The target is a STAS/SEC14 domain-containing protein from Alteromonadaceae.

Target sequence: MTDYQRVHGSVSIELQDRILILHAEGPANADLIQQYQHDVKHYRELLRGKPWGNLVVFYNEPLFPPDARELMYQSIQRSRESGMVAVAVVLSDVNSPLTVRHFWDAIYTHVDMPHDFFDSQDQACEWLKTFL

Starting nanobody, numbered sequentially along the chain: QVQLVESGGGLVQSGDSLRLSCTASGRTYILNDMGWYRQAPGKRRELVADIKTSGKTLYADSVKGRFTISRDNTKDTVYLQMNSLKPEDTAVYYCNAFSPKYNKEYWGKGTQVTVSS

Computed backbone of the complex, before any changes:
Amino acid sequence: MTDYQRVHGSVSIELQDRILILHAEGPANADLIQQYQHDVKHYRELLRGKPWGNLVVFYNEPLFPPDARELMYQSIQRSRESGMVAVAVVLSDVNSPLTVRHFWDAIYTHVDMPHDFFDSQDQACEWLKTFL
Amino acid sequence: QVQLVESGGGLVQSGDSLRLSCTASGRTYILNDMGWYRQAPGKRRELVADIKTSGKTLYADSVKGRFTISRDNTKDTVYLQMNSLKPEDTAVYYCNAFSPKYNKEYWGKGTQVTVSS
């Protein structure tokens, strides 16, 4: 069918005030993370200079192979440099919620990024506002 | 290797419309999105609009509702329809494309858009 492996999964980005909202659907690969890093640059420049929060809504299987882990660490650190002060995670329609929670808790903990998990976007948003 | 060629720039009056085109050639199958940036004298280059192979679009707030990006995948060409042009839209418009596989951006040489009052 195709001779070229494509980006798998998706990330959509929207900005509401000083909260960057991501809708991320797995399964993911390194190409998706590279695409996200390219896409998010616009928003990092808009938000630079003042605190901002990241609200991430995960769907399906938002996991990636180990070779993409370092790319994600670097991406989080670049967002932190632009003013990201906290990450709130919502697991929406996720196949293995406990596995996904442990996976992302480990990532954010590794880079010392303030984060927590919430049942709804409203709860996540209210928590993020306490840092802004 | 990817080459991007813009066309459609020019001088127009405030309130007019203009349509830019950008055609990609070479290894275009590696690209996941194409779009437009612009740079006015003394200002930073800024995103105008982007479109992914999936059809998903992104617009800068300053152009939402006035500009529309579209893509013809059979021609490796993206279009920017610019309506209700204002003098502040005056800039060099650059076509941009990105390959996530190679983590590489490609740029056109730019096309001038000038909007007089």

All structures and binding effects here are model predictions, so experiments could tell a different story.

## Mutant 1

Would Y29F+D33R, both in the binder's CDR1, tighten its hold on the target?

Result: No, predicted binding is far weaker, and the starting design remains the incumbent.

Binder Y29 rests against target Y4, while binder D33 hydrogen-bonds to target Q35 and sits near the like-charged D39. Arginine could in principle pair with that aspartate, but it is much longer and may not fit. The mutant cannot be placed reliably, and either mutation could be responsible.

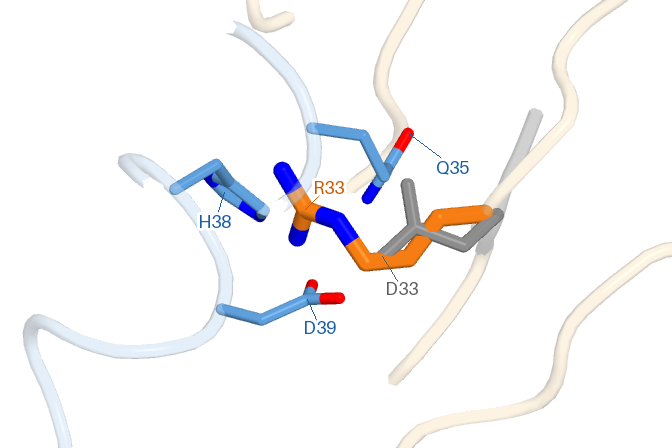
D33R laid onto the incumbent's pose near target Q35, H38 and D39, with the old side chain gray, the new one orange and target residues blue. Each close-up shows one of several predicted models, with close polar atoms joined by dashes; the discussion ignores those that don't recur across predictions.

## Mutant 2

Where does F98L+N103G land relative to the incumbent?

Result: Far below it in predicted binding.

In CDR3, F98 lies across the target's helical residues Q34, Q35 and H38, and N103 leans on Q34. Both replacements are smaller, and glycine also loosens the backbone. Lost packing may explain why no convincing complex emerges.

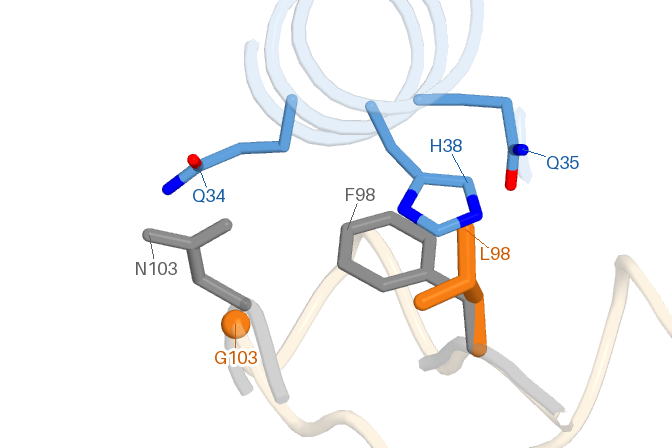
F98L+N103G laid onto the incumbent's pose beside target Q34, Q35 and H38.

## Mutant 3

Should we worry about D33N+E105Q?

Result: Yes, binding is predicted to worsen sharply.

Each mutation turns an acid into its amide. At binder position 33, that could ease repulsion from target D39. But E105 in CDR3 forms a salt bridge with target K41 and hydrogen-bonds to H38, and glutamine cannot supply the charge. That is a plausible cost, though the pose is too uncertain to confirm it.

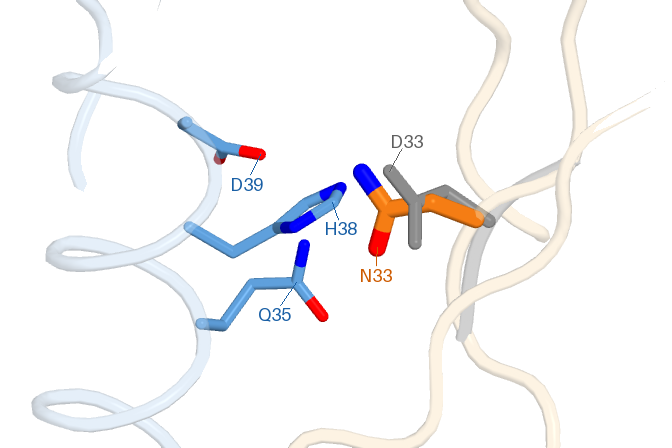
D33N overlaid on the incumbent's pose near target Q35, H38 and D39.

## Mutant 4

What does N32Y do to binding?

Result: It severely impairs predicted binding.

N32 in CDR1 nestles against target Q35 and hydrogen-bonds to it. This mutation alone leaves the binder without a dependable pose, suggesting that a large ring cannot stand in for the compact amide.

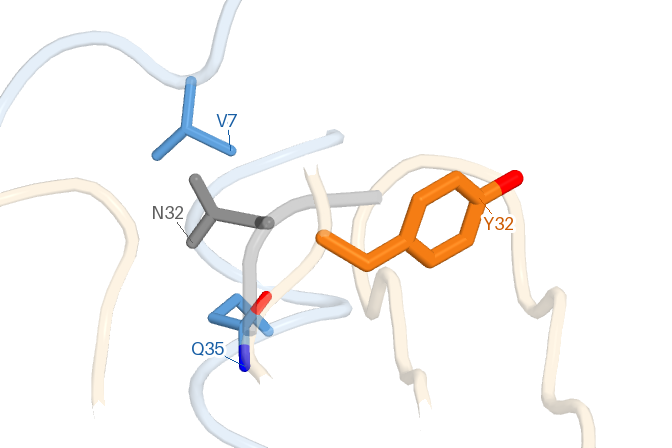
N32Y laid onto the incumbent's pose beside target V7 and Q35.

## Mutant 5

Would the binder grip more firmly with D33Y?

Result: No, much less firmly in the prediction.

Tyrosine removes the negative charge near target D39, yet the binder no longer settles into a clear position. The ring probably crowds the spot where aspartate hydrogen-bonds to target Q35.

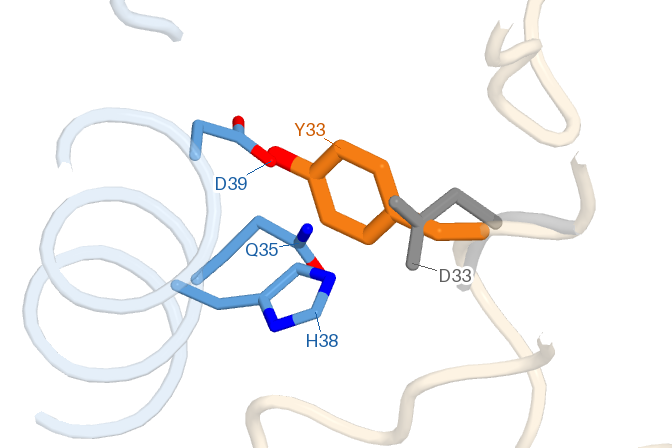
D33Y overlaid on the incumbent's pose near target Q35, H38 and D39.

## Mutant 6

How does K52S+K101H compare with the incumbent?

Result: Its predicted binding falls far short.

K52 in CDR2 runs along target Q35 and forms a salt bridge with D39, while K101 in CDR3 only grazes target D31. Serine has neither lysine's reach nor its charge, making K52S the likelier culprit, but the pairing and an unreliable pose leave that unproven.

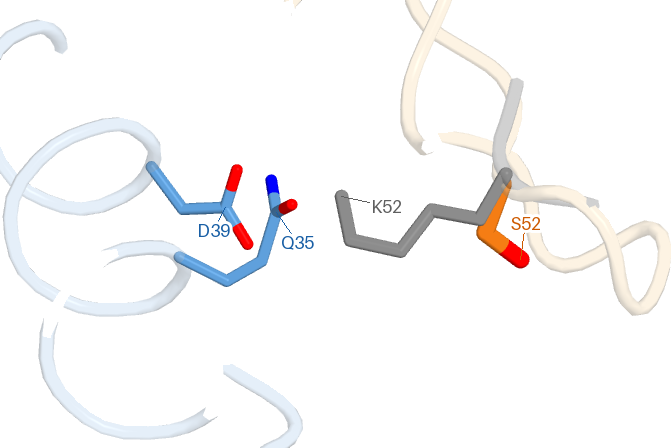
K52S laid onto the incumbent's pose beside target Q35 and D39.

## Mutant 7

Is D33L+N103Y cause for concern?

Result: Yes, predicted binding drops steeply.

Leucine at binder position 33 cannot hydrogen-bond to target Q35, and tyrosine adds bulk where binder N103 meets target Q34. Either may suit this polar surface poorly, and no trustworthy arrangement is found.

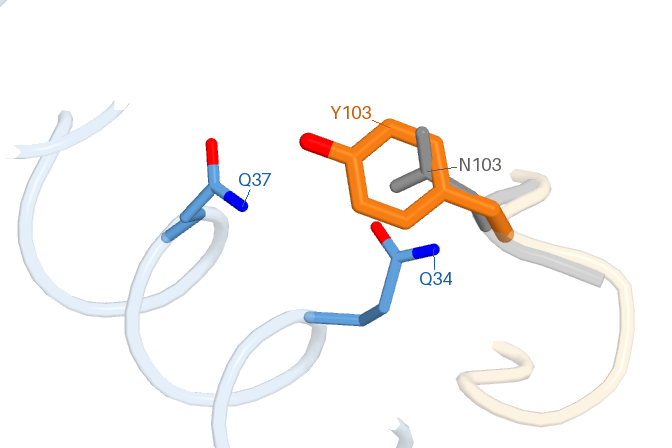
N103Y overlaid on the incumbent's pose near target Q34 and Q37.

## Mutant 8

What effect does F98Y+P100Y have?

Result: Predicted binding is greatly weakened.

Binder F98 gains a hydroxyl where it covers target Q34, Q35 and H38. Binder P100, which fits against target V7, D31 and Q35, trades its rigid ring for a large aromatic. Crowding or a reshaped CDR3 could explain the poorly defined complex.

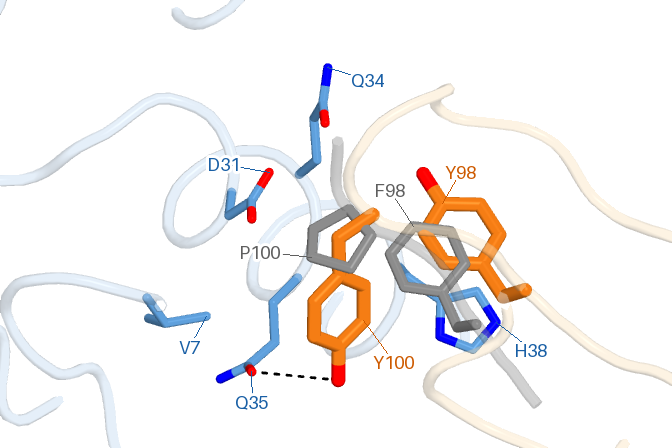
P100Y+F98Y with target V7, D31, Q34, Q35 and H38.

## Mutant 9

Would K56Q+L58I give a firmer hold?

Result: Yes, predicted binding improves, and this mutant becomes the incumbent.

In CDR2, K56 only brushes target S12, and L58 hardly reaches target Y43. Now Q56 hydrogen-bonds to the backbone of V11 in a target strand, while I58 sits against target D39 and Y43. An amide suits exposed backbone, and isoleucine's branching may fit the helix better. Either or both could account for the gain.

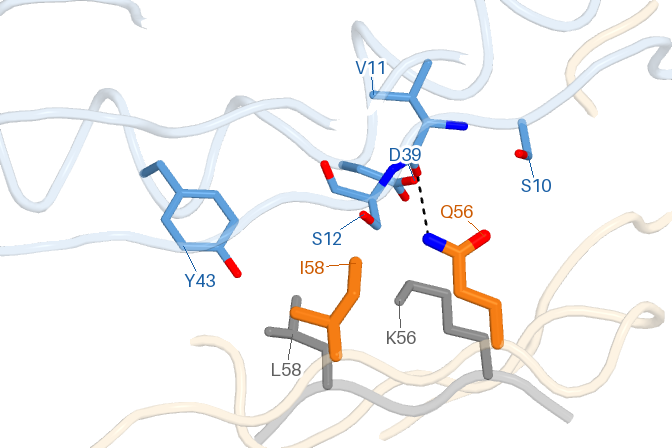
K56Q+L58I with target S10, V11, S12, D39 and Y43.

## Mutant 10

Where does K101D+E105L stand against the new incumbent?

Result: Far beneath it in predicted binding.

Binder K101 now lies against target D3, so aspartate would bring like charges together. Leucine at binder position 105 gives up both the salt bridge to target K41 and the hydrogen bond to H38. The pose becomes uncertain, as in the other mutant that neutralizes E105.

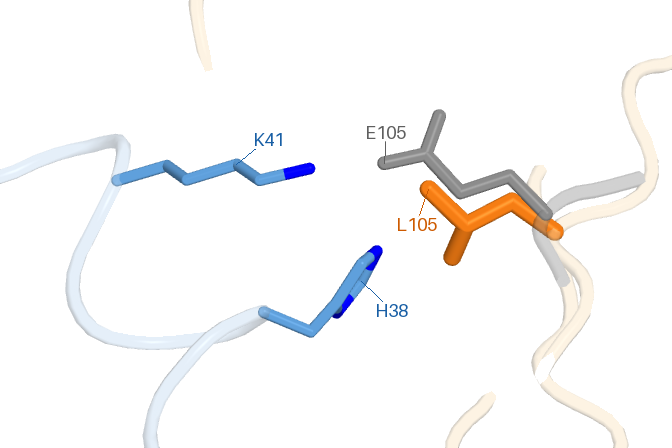
E105L laid onto the incumbent's pose beside target H38 and K41.

## Mutant 11

Should Y29G+Q56T worry us?

Result: Yes, binding is expected to suffer badly.

Glycine removes the binder ring that rests on target D3 and Y4. Threonine may be too short to reach the target V11 backbone as Q56 does. With no reliable structure, the two effects cannot be separated.

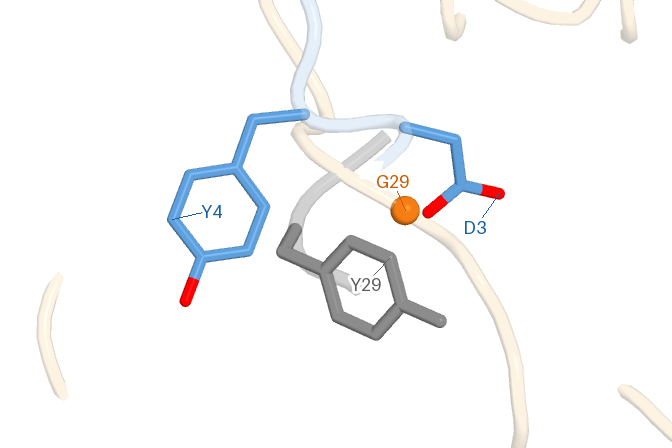
Y29G overlaid on the incumbent's pose near target D3 and Y4.

## Mutant 12

What does R27G+N32T do to binding?

Result: It causes a large predicted loss.

R27 in CDR1 forms a salt bridge with target D3, which glycine cannot make. Binder N32 touches target V7 and hydrogen-bonds to Q35, and threonine, though polar, has a different reach. Both contacts may be lost, as the mutant has no well-defined placement.

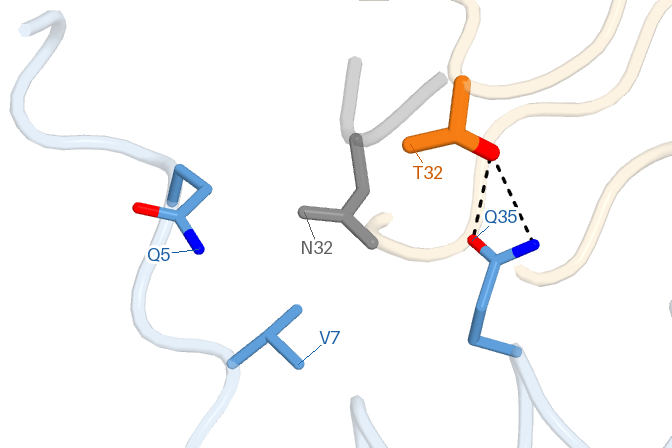
N32T with target Q5, V7 and Q35.

## Mutant 13

Would the binder hold on more tightly with D33S+K101R?

Result: Yes, predicted binding strengthens, and both mutations join the incumbent.

Binder S33 keeps the hydrogen bond to target Q35 without putting a negative charge beside D39. Serine is also smaller than every earlier replacement here, which may be why it fits. Binder R101 goes beyond lysine's simple contact with target D3, forming a salt bridge to it and leaning on D31. Binder N96 also gains a hydrogen bond to target H38. The credit belongs to the pair, since neither mutation is tested alone.

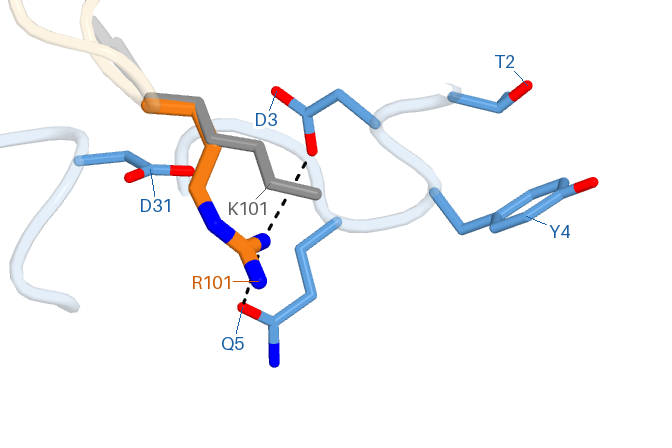
K101R with target T2, D3, Y4, Q5 and D31.

## Mutant 14

Where does I30E land relative to the incumbent?

Result: Above it in predicted binding, so I30E is carried forward.

I30 in CDR1 only skims target D3 and R6, and glutamate makes no lasting target contact. The contacts do not explain this gain.

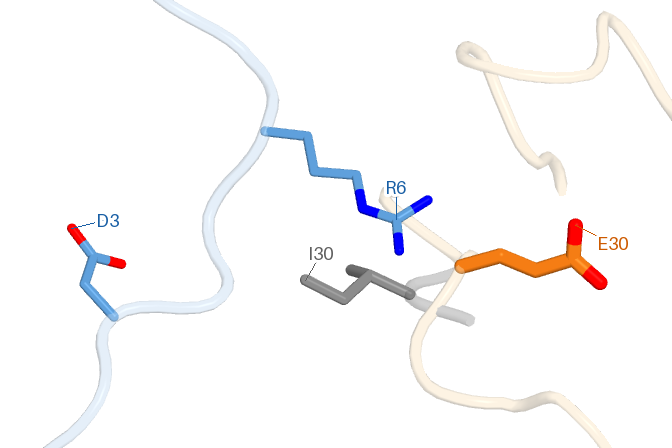
I30E with target D3 and R6.

## Mutant 15

Is there reason to worry about Y102K?

Result: No, predicted binding is about the same, and the incumbent stays.

Neither tyrosine nor lysine at this CDR3 position engages the target consistently, which probably explains the tolerance. Binder Y29 picks up contact with target Y4, to no clear benefit.

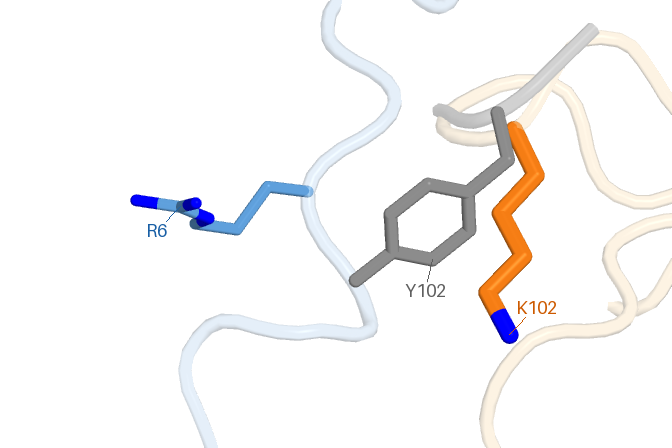
Y102K with target R6.

## Mutant 16

How does N32V+N103F affect binding?

Result: Predicted binding is heavily impaired.

Binder V32 still touches target V7 and Q35 but cannot hydrogen-bond. Binder F103 extends from target Q34 to Q37 and H38. Meanwhile, binder S33 loses its hydrogen bond to target Q35, and F98 and P100 lose contact with that same residue. The added hydrophobic surface apparently cannot make up for the disruption around Q35.

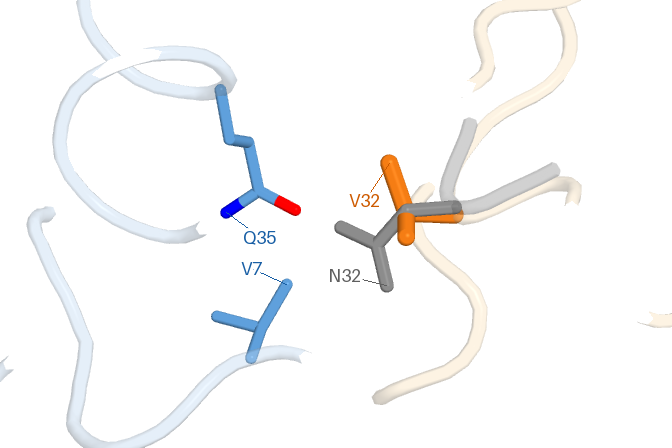
N32V with target V7 and Q35.

## Mutant 17

Would D50N firm up the hold?

Result: No, the predicted hold is about as firm as before, and D50 stays.

D50 in CDR2 sits near the like-charged target D39. Asparagine removes that pairing but makes only glancing contact with target H38 and D39. The repulsion may cost little, perhaps because binder K52 offsets it.

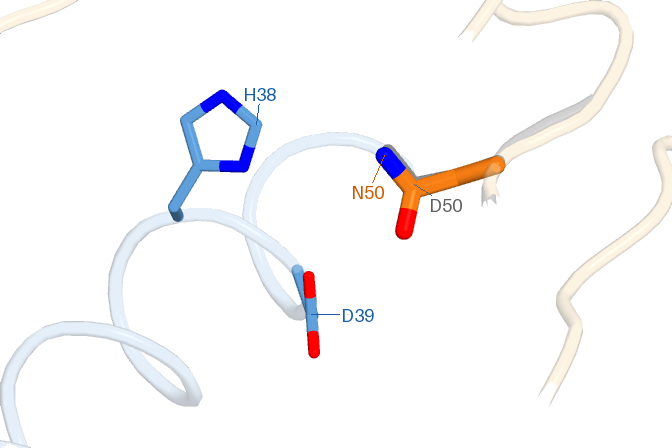
D50N with target H38 and D39.

## Mutant 18

How does Y29K+F98M measure up to the incumbent?

Result: It falls far behind in predicted binding.

Binder Y29 has no persistent target contact in this incumbent, so suspicion falls on F98M. Flexible methionine may not replace a flat ring against target Q34, Q35 and H38. Still, the pose is unresolved, and Y29 could matter for loop shape.

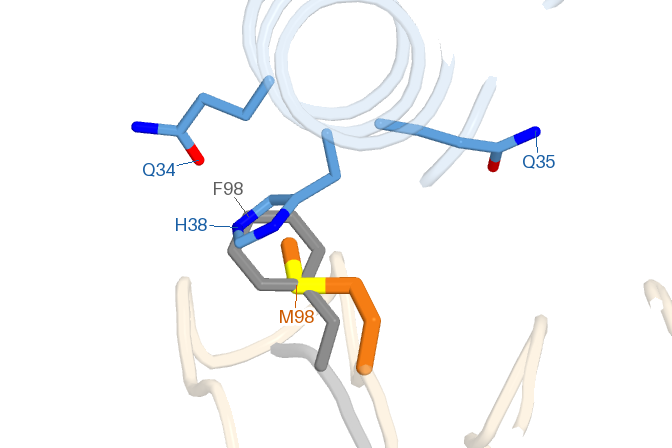
F98M with target Q34, Q35 and H38.

## What the predictions favor

The best design is mutant 14, which carries I30E+D33S+K56Q+L58I+K101R. It has a confidently modelled interface and far better predicted binding than the start.

Final sequence: QVQLVESGGGLVQSGDSLRLSCTASGRTYELNSMGWYRQAPGKRRELVADIKTSGQTIYADSVKGRFTISRDNTKDTVYLQMNSLKPEDTAVYYCNAFSPRYNKEYWGKGTQVTVSS

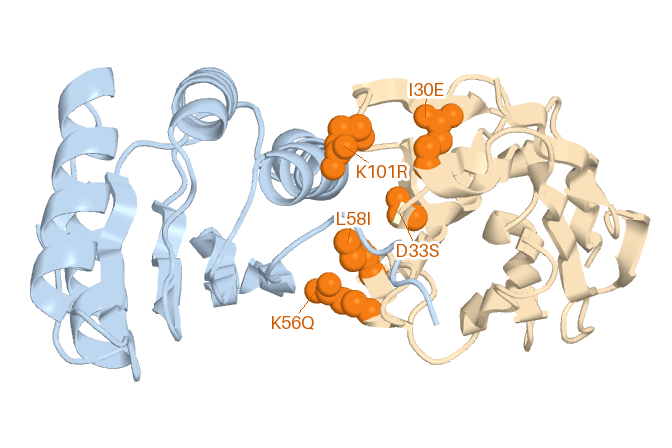
The final complex, with the target pale blue, the binder pale orange and side chains that differ from the start as orange spheres.

The predictions favor a close, largely polar fit around target Q35. Binder N32 and a small, neutral S33 supply hydrogen bonds, while phenylalanine at 98 and proline at 100 pack against the helix. Binder N103 rests on target Q34, and N96 hydrogen-bonds to target H38.

Complementary charges surround this center. Binder K52 pairs with target D39, E105 with target K41, and framework R44 with target E45. Binder R101 pairs with target D31 in the final model, having reached D3 earlier. Further out, the favored design has an amide at 56 for the target V11 backbone, isoleucine at 58 against target Y43, and framework L47 against target H42. Glutamate is preferred to isoleucine at 30 for unclear reasons, while positions 50 and 102 each tolerate the one substitution tried.

The clearest thing to avoid is bulk at binder positions 32 and 33, where tyrosine alone sharply lowers predicted binding. Replacing F98 or removing the charge of K52 or E105 also looks risky, though that evidence comes entirely from double mutants.